# Designing a minibinder against a maturase-specific domain

The target is a group II intron maturase-specific domain-containing protein from Burkholderiaceae.

Target sequence: MRIASESLQRLTARVKTLLRQGRGRSMAHTIDTLNPVLRGWANYFRFTQGKRALEELDGWLRRRLRCLLWRQAKHRQGRTTMLRRQGLPGGRAWRSAHNGQGPWWNAGARHMVDAFPKRYFDRQGLVSLLDNPAAPPAFLMNRRMRNRTYGCVGGLRG

Starting binder sequence: MRPPFDDAFFRMLRRIAARYRRNGSYERRFRRIRRRLSPAEARFFRAMLDLSVDAEEEDRRDRRR

Backbone model:
């Protein structure tokens, strides 16, 4: 079955499009644009992908966003300032901004992961594919739990 | 028998994606490991590698400019 690969391609293409359209926008705006897509995508993958695969995709998303941050800082001086603002020592920030590597390389490098860790994106409200409650609304879940009556067979216990 | 999507699987994925930058290809190495993967694993592995290749090509274009 090739459905999972095609679904990944469609979702990642959509994400790349939204990131390209949002290059002049704040990270908060970009995340707000992404979140509806991420919520919808979580529904498609909870039955076909394991928890670890969702973690890998979450990591890919954060790396793409770091890539955008790197590009928005534009040049080596702006990147040094960005890294220092995020708490890196000035010498390390300068060396990291002058390493000659591209945005994708830097987005995955230790200096950018240290500057913009998972918690940075969590504070900005980025939806996690792993932690997203893609289940139906709570009142629908409660209806299912009542029908199961907290039995072990096919039921949830509260 | 190895459980699908275990830690070893994701370590392999990361290693091969990282090596694309040095080697310019992952096809030979992917063909070698594909025999050890379930069909679902192989599809996911290939999709994530393709994403990494696309991103590495963006880096090459950006450095030229």
């Amino acid at each position: 079955m090739r459905i999972a690969s095609e679904s990944l391609q469609r979702l990642t293409a959509r994400v790349k499009t939204l990131l390209r359209q949002g290059r002049g926008r704040s990270m908060a705006h970009t995340i707000d644009t992404l979140n509806p897509v991420l919520r919808g995508w979580a529904n498609y993958f909870r039955f076909t992908q394991g928890k670890r695969a969702l973690e890998e995709l979450d990591g890919w998303l954060r790396r793409r966003l770091r890539c955008l941050l790197w590009r928005q800082a534009k040049h080596r001086q702006g990147r040094t300032t960005m890294l220092r603002r995020q708490g890196l020592p000035g010498g390390r920030a300068w060396r990291s901004a002058h390493n000659g590597q591209g945005p994708w390389w830097n987005a995955g490098a230790r200096h950018m992961v240290d500057a913009f860790p998972k918690r940075y994106f969590d504070r900005q409200g980025l939806v996690s594919l792993l932690d997203n409650p893609a289940a139906p609304p709570a009142f629908l879940m409660n209806r299912r739990m009542r029908n199961r009556t907290y039995g072990c067979v096919g039921g949830l216990r509260g | 028998m190895r459980p699908p999507f275990d830690d070893a699987f994701f370590r392999m994925l990361r290693r091969i994606a990282a090596r694309y930058r040095r080697n310019g290809s992952y096809e030979r190495r992917f063909r070698r490991i594909r025999r050890r993967l379930s069909p679902a694993e192989a599809r996911f592995f290939r999709a994530m590698l393709d994403l990494s290749v696309d991103a590495e090509e963006e880096d090459r274009r950006d450095r030229r400019r």

Every structure and binding outcome described here is predicted by computation, not measured.

## The binder's third helix

Round 1 changes binder Ala55 to Leu and Arg63 to Asn. Predicted affinity decreases, so the starting design remains the running best. Ala55 rests against target Trp104, whereas leucine meets target Arg64 instead. The binder shifts, and its Arg21 loses hold of target Gln101 and Trp105. Position 63 only grazes the target loop around Gly102 with either side chain. Leucine may be too bulky here, although the paired substitutions cannot be judged separately.

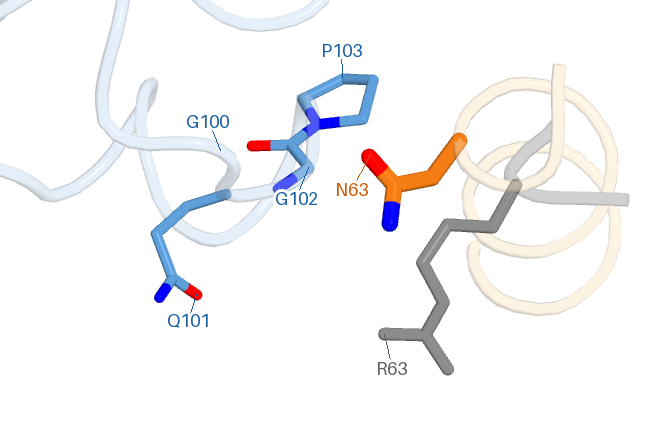
Binder Arg63 to Asn beside target Gly100 through Pro103, with the old side chain gray, the new one orange and target residues blue. Here and below, any dashes link polar atoms that lie close in one sampled model; the text counts only contacts that most of the models share.

Round 2 changes binder Met48 to Phe, which is predicted to be harmful and is dropped. Methionine lies against target Leu57, and phenylalanine keeps that contact while also reaching target Glu56 and Trp60. The added contacts do not explain the decline, though a rigid ring may fit less comfortably than a flexible chain.

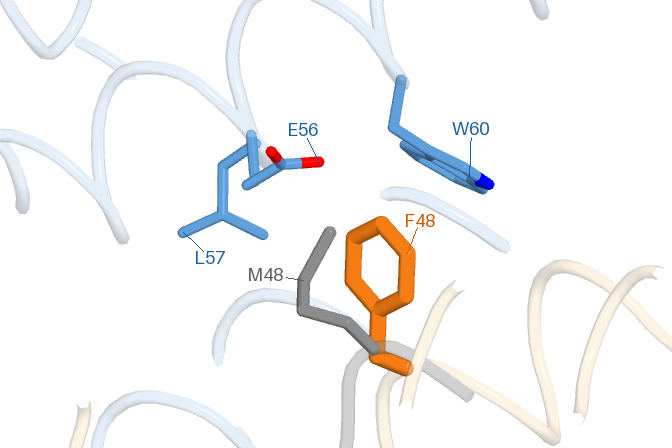
Binder Met48 to Phe, with target Glu56, Leu57 and Trp60.

Round 3 changes binder Arg19 to Ala and Ala47 to Phe. Predicted affinity increases, and both substitutions enter the running best. Where Ala47 reaches only target Leu8, the ring also meets Thr12, Trp41 and Phe45. Elsewhere, binder Phe5 gains target Gln49, binder Phe44 gains target Phe45, and binder Glu58 forms a salt bridge with target Arg23, while binder Leu51 leaves target Thr12. Position 19 has no stable contact before or after, so filling this largely hydrophobic patch is the likelier, though unproven, cause.

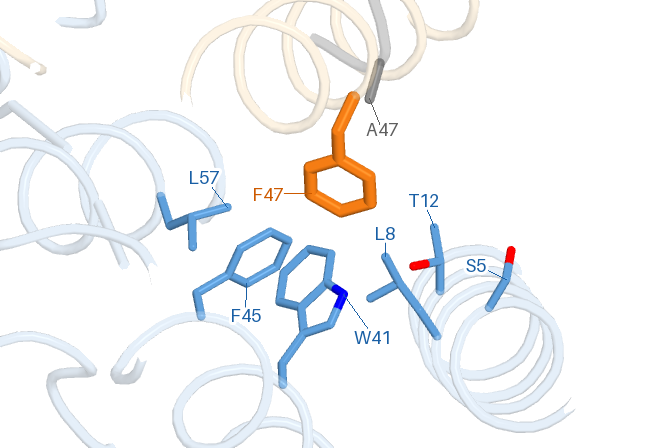
Binder Ala47 to Phe among target Leu8, Thr12, Trp41, Phe45 and Leu57.

## The two ends of the binder

Round 4 changes binder Asp62 to Trp and Arg63 to Tyr. The pair is predicted to be harmless but brings no gain, and is not kept. Tryptophan trades a salt bridge with target Arg71 for packing against target Trp70 and the loop from Gln101 to Pro103. Tyrosine hydrogen-bonds to target Gln101 and the backbone of Gly102. The new contacts may simply offset the lost charge pair, or this end of the helix may contribute little.

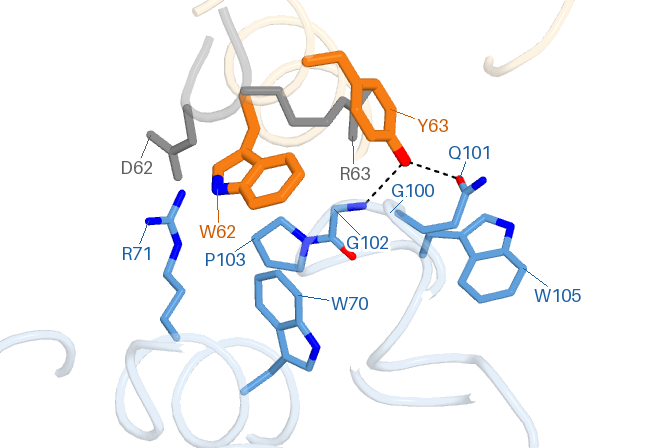
Binder Asp62 to Trp and Arg63 to Tyr, near target Trp70, Arg71 and Gly100 through Pro103.

In round 5, binder Phe5 to Val lowers predicted affinity, and the running best stands. From its loop near the N terminus, Phe5 lies against target Gln49. Valine touches target Arg52 instead, and binder Leu13 loses contact with target Glu56. The large ring may help seat the neighboring first helix in a way that a short, branched side chain cannot.

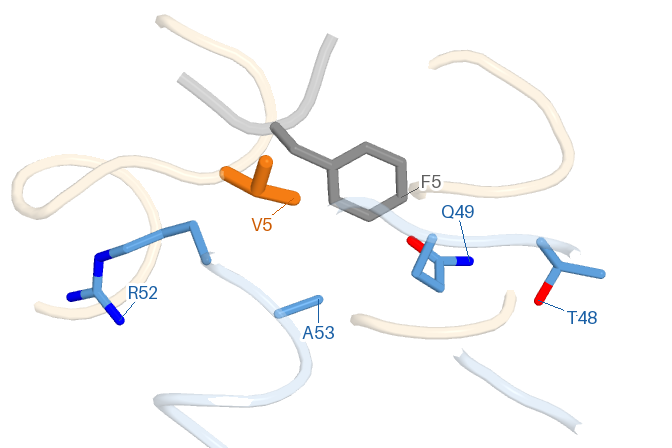
Binder Phe5 to Val, with target Thr48, Gln49, Arg52 and Ala53.

## The target's aromatic surface and its charged border

Round 6 changes binder Ser52 to Tyr, in the third helix. The substitution is predicted to be helpful and is carried forward. Serine scarcely reaches target Trp60 and Trp104, but tyrosine packs against both and hydrogen-bonds to target Glu56. Binder Phe47 also gains target Leu57, and the backbone of binder Leu51 accepts a hydrogen bond from target Trp60. Tyrosine appears to suit this mixed site by offering a ring to the tryptophans and a hydroxyl to the glutamate.

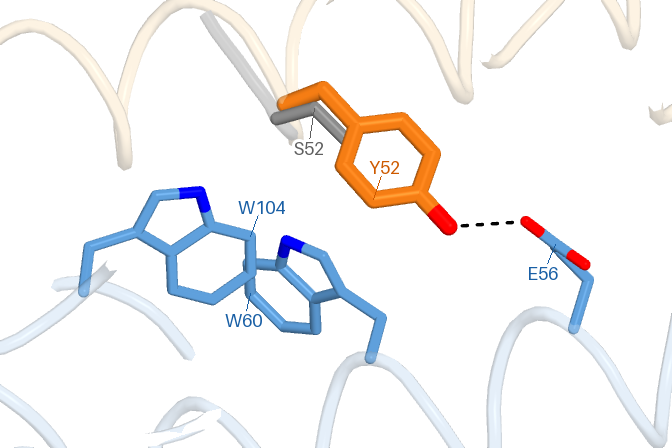
Binder Ser52 to Tyr, with target Glu56, Trp60 and Trp104.

Round 7 changes binder Asp62 to Glu. Predicted affinity is about the same, so aspartate stays. The longer side chain keeps the salt bridge with target Arg71 and the contact with Pro103, and adds a bridge to target Arg23, while binder Phe47 loses target Leu57. Salt bridges exposed to water often yield little net energy, which may be the case here.

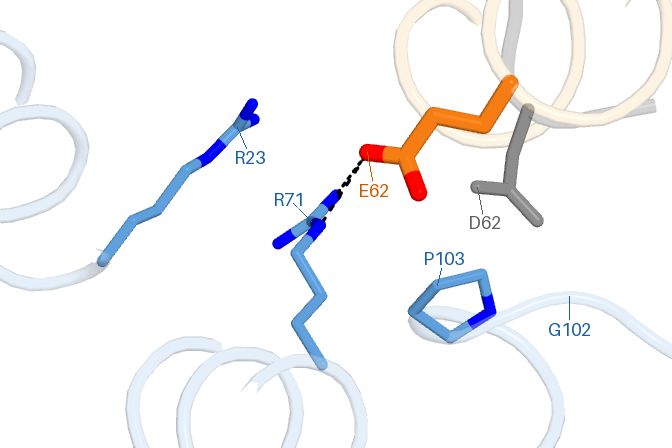
Binder Asp62 to Glu, with target Arg23, Arg71, Gly102 and Pro103.

Round 8 combines binder Asp7 to Phe with Phe47 to Tyr. Together they are predicted to be harmless, without displacing the running best. In the first helix, position 7 gives up its salt bridge with target Arg52. Tyr47 still packs against target Leu8, Thr12 and Phe45, loses Leu57, and hydrogen-bonds to Thr12 and Trp41. The patch seems to accept either ring, although a gain at one position could hide a loss at the other.

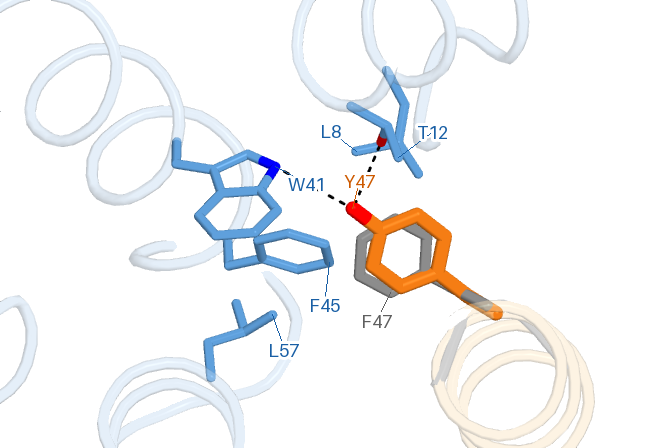
Binder Phe47 to Tyr among target Leu8, Thr12, Trp41, Phe45 and Leu57.

Round 9 changes binder Phe47 to Asp and Asp59 to Ser. Predicted affinity decreases sharply, and both are discarded. The binder can no longer be placed reliably, so only the old contacts offer clues. Aspartate at 47 would put a charge into the hydrophobic patch that the ring occupies. Asp59 hydrogen-bonds to the backbone of target Trp104 and Trp105, a grip that the shorter, neutral serine may not reproduce. Either loss, or both, could be responsible.

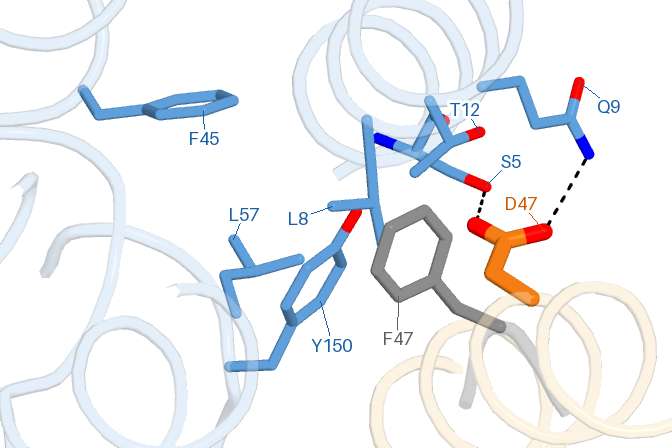
Binder Phe47 to Asp, with target residues including Leu8, Thr12, Phe45 and Leu57.

Round 10 changes binder Phe47 to Leu and Leu51 to Met, a pair that is predicted to be harmful and is set aside. Leu47 touches target Leu8 and Gln9 but misses Thr12, Trp41, Phe45 and Leu57. Met51 keeps target Trp60 and picks up Thr12, while binder Phe44 loses target Phe45 and Gln49. Position 47 probably needs an aromatic ring's reach as well as its hydrophobicity, though methionine may share the blame.

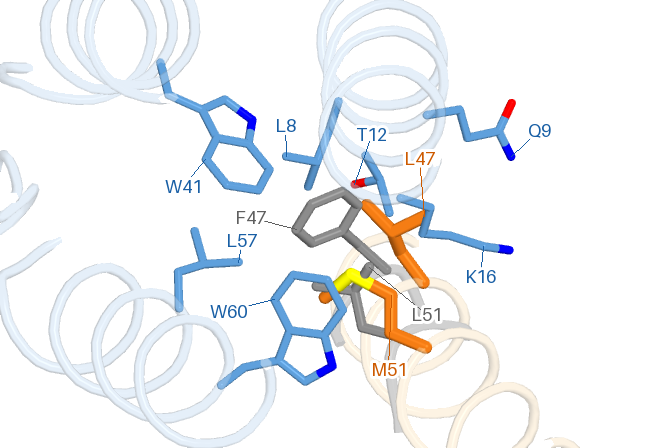
Binder Phe47 to Leu and Leu51 to Met, near target Leu8, Gln9, Thr12, Trp41, Leu57 and Trp60.

## Around the target's Trp104 loop

Round 11 changes the binder's own Glu56 to Ile. Predicted affinity holds steady, and the running best is unchanged. Glutamate lies against target Trp104, which isoleucine only brushes. Binder Asp59 loses its hydrogen bond to the backbone of target Trp105 but gains a salt bridge with target Arg71, and binder Leu51 reaches target Trp41. The contact made by position 56 appears dispensable.

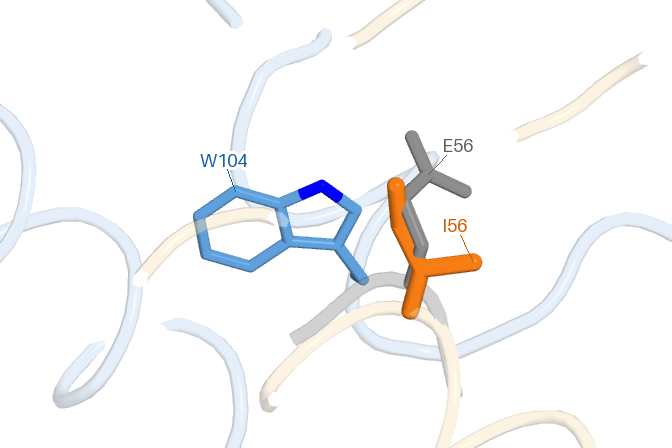
Binder Glu56 to Ile beside target Trp104.

Round 12 changes binder Ala17 to Val and Ala55 to Gly. This combination is predicted to be helpful and becomes the running best. Position 17, in the first helix, has no lasting target contact in either form. Gly55 only skims target Arg64 and Trp104, where alanine packs against the tryptophan. Binder Phe10 also loses target Ala53, and binder Asp59 loses target Pro103, so the contacts do not explain the gain. Glycine might relieve crowding, consistent with the leucine of round 1, or valine might improve the binder's internal packing.

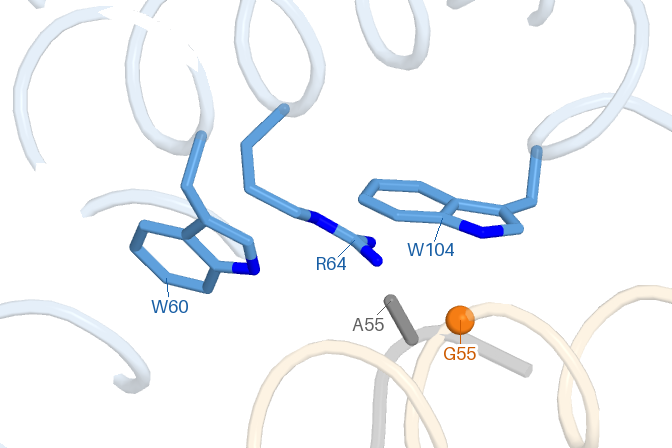
Binder Ala55 to Gly, with target Trp60, Arg64 and Trp104.

Round 13 applies binder Glu56 to Ile to the new running best. Again it is predicted to be harmless, and again it is not adopted. Both side chains now make only glancing contact with target Trp104, which supports the view that this position matters little.

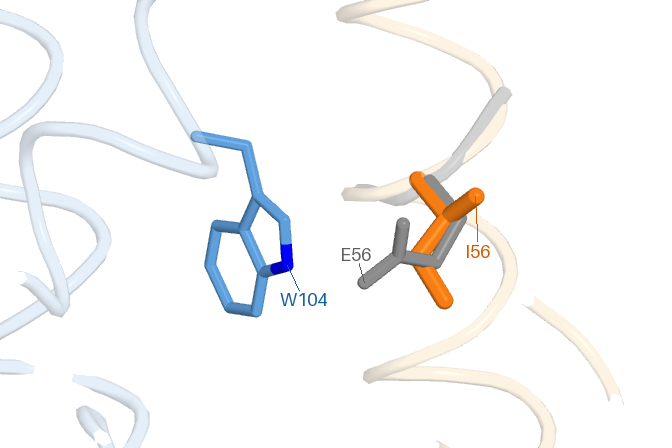
Binder Glu56 to Ile, shown with target Trp104.

Round 14 joins binder Glu56 to Ile with Asp62 to Glu. There is no appreciable change in predicted affinity, and neither is kept. Ile56 stays at the fringe of target Trp104. Asp62 now touches target Pro103 without a salt bridge to Arg71, and glutamate restores that bridge. As in round 7, an extra charge pair here seems to be worth little.

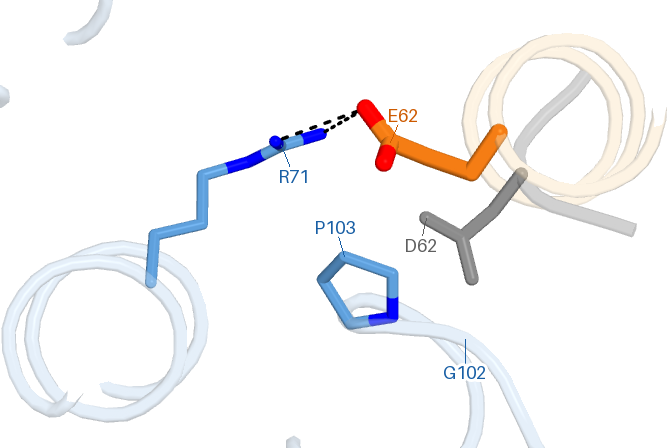
Binder Asp62 to Glu, with target Arg71, Gly102 and Pro103.

## Around the target's Gln49 loop

Round 15 changes binder Phe44 to Leu and Asp62 to Glu. Predicted affinity decreases, leaving the running best in place. Phe44, in the third helix, sits against target Phe45, Gln49 and Ala53, while leucine loses the first and hardly reaches the others. Glu62 again pairs with target Arg71. Because that substitution is neutral in rounds 7 and 14, the missing ring is the probable cause.

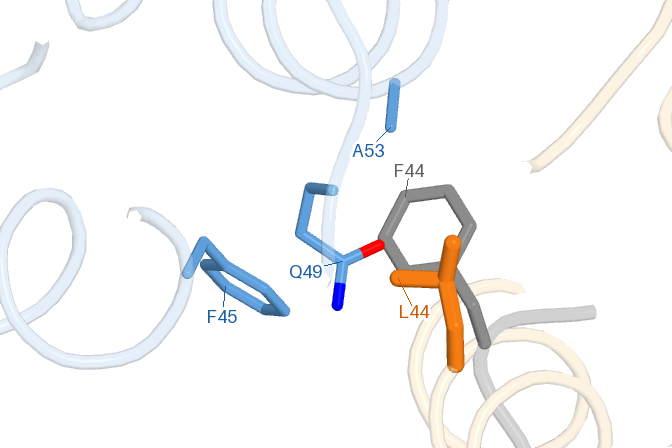
Binder Phe44 to Leu, with target Phe45, Gln49 and Ala53.

Round 16 changes binder Phe5 to Ser and Asp62 to Glu. The pair is predicted to be very harmful and is rejected. Glu62 makes its familiar bridge to target Arg71, so suspicion falls on serine. Phe5 lightly touches target Gln49, Gly50 and Arg52, and Ser5 makes no stable contact. That small direct loss hardly explains the size of the effect, but binder Phe44 and Phe47 both lose target Phe45, suggesting that Phe5 supports their packing indirectly.

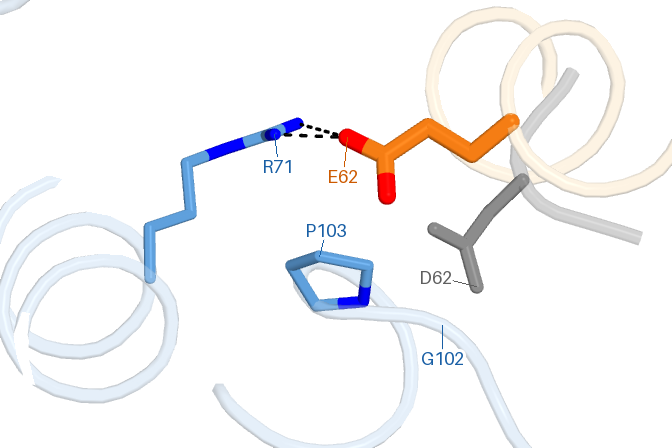
Binder Asp62 to Glu beside target Arg71, Gly102 and Pro103.

Round 17 changes binder Phe5 to Thr and Glu56 to Ile. Predicted affinity falls, and the running best is retained. Threonine has no steady hold on the target, and binder Phe44 again loses target Phe45. New contacts from binder Asp6 to target Arg52 and from binder Leu51 to target Thr12 apparently do not compensate. Ile56 still just brushes target Trp104 and is neutral alone in round 13, which points to position 5. Valine, serine and threonine all lack the large ring that seems to matter there.

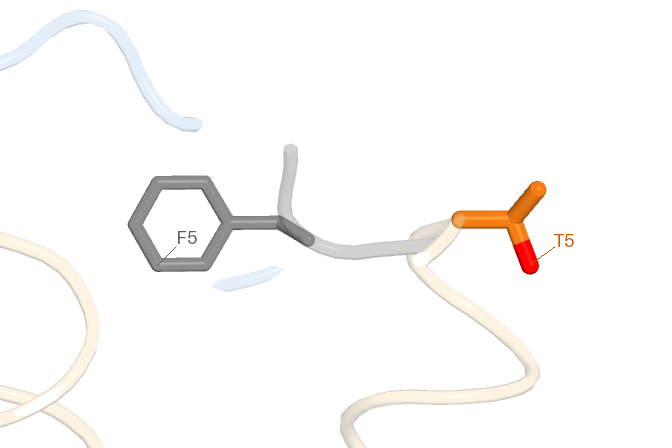
Binder Phe5 to Thr, with the old binder laid onto the new pose and no target residue close enough to be drawn.

## What the target wants from a binder

The best design overall carries Ala17 to Val, Arg19 to Ala, Ala47 to Phe, Ser52 to Tyr and Ala55 to Gly. It is predicted to bind far better than the starting design, and its interface is modelled with confidence.

Final binder sequence: MRPPFDDAFFRMLRRIVAAYRRNGSYERRFRRIRRRLSPAEARFFRFMLDLYVDGEEEDRRDRRR

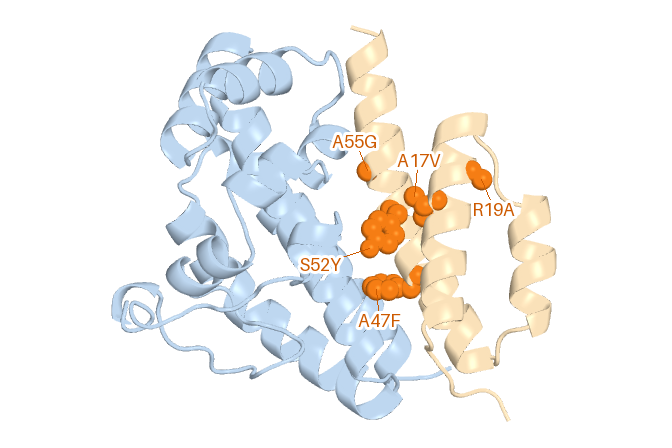
The final complex, with the target pale blue, the binder pale orange and the side chains that differ from the start as orange spheres.

The predictions favor an aromatic face on the binder's third helix. Phe44 lies against target Phe45, Gln49 and Ala53. Position 47 takes phenylalanine, or perhaps tyrosine, to cover the patch around target Leu8, Thr12 and Phe45. Binder Tyr52 spans target Trp60 and Trp104 while hydrogen-bonding to target Glu56. Among these rings, methionine is preferred to phenylalanine at binder position 48, and in the N-terminal loop Phe5 is favored despite its slight direct contact.

Polar contacts surround this core. Binder Asp7, Arg14 and Asp54 pair with target Arg52, Glu56 and Lys16, respectively. Binder Glu58 pairs with target Arg64 and Arg71, and binder Asp59 holds the backbone of target Trp104 and Trp105. None of these binder residues is substituted alone, so their individual worth is uncertain.

The predictions disfavor smaller, nonaromatic side chains at binder positions 5, 44 and 47, and strongly disfavor aspartate at 47 combined with serine at 59. They lean toward a small residue at 55, though only on the evidence of paired substitutions. Binder positions 56 and 62 tolerate the replacements tried, and extra contacts near the binder's C terminus bring no predicted gain.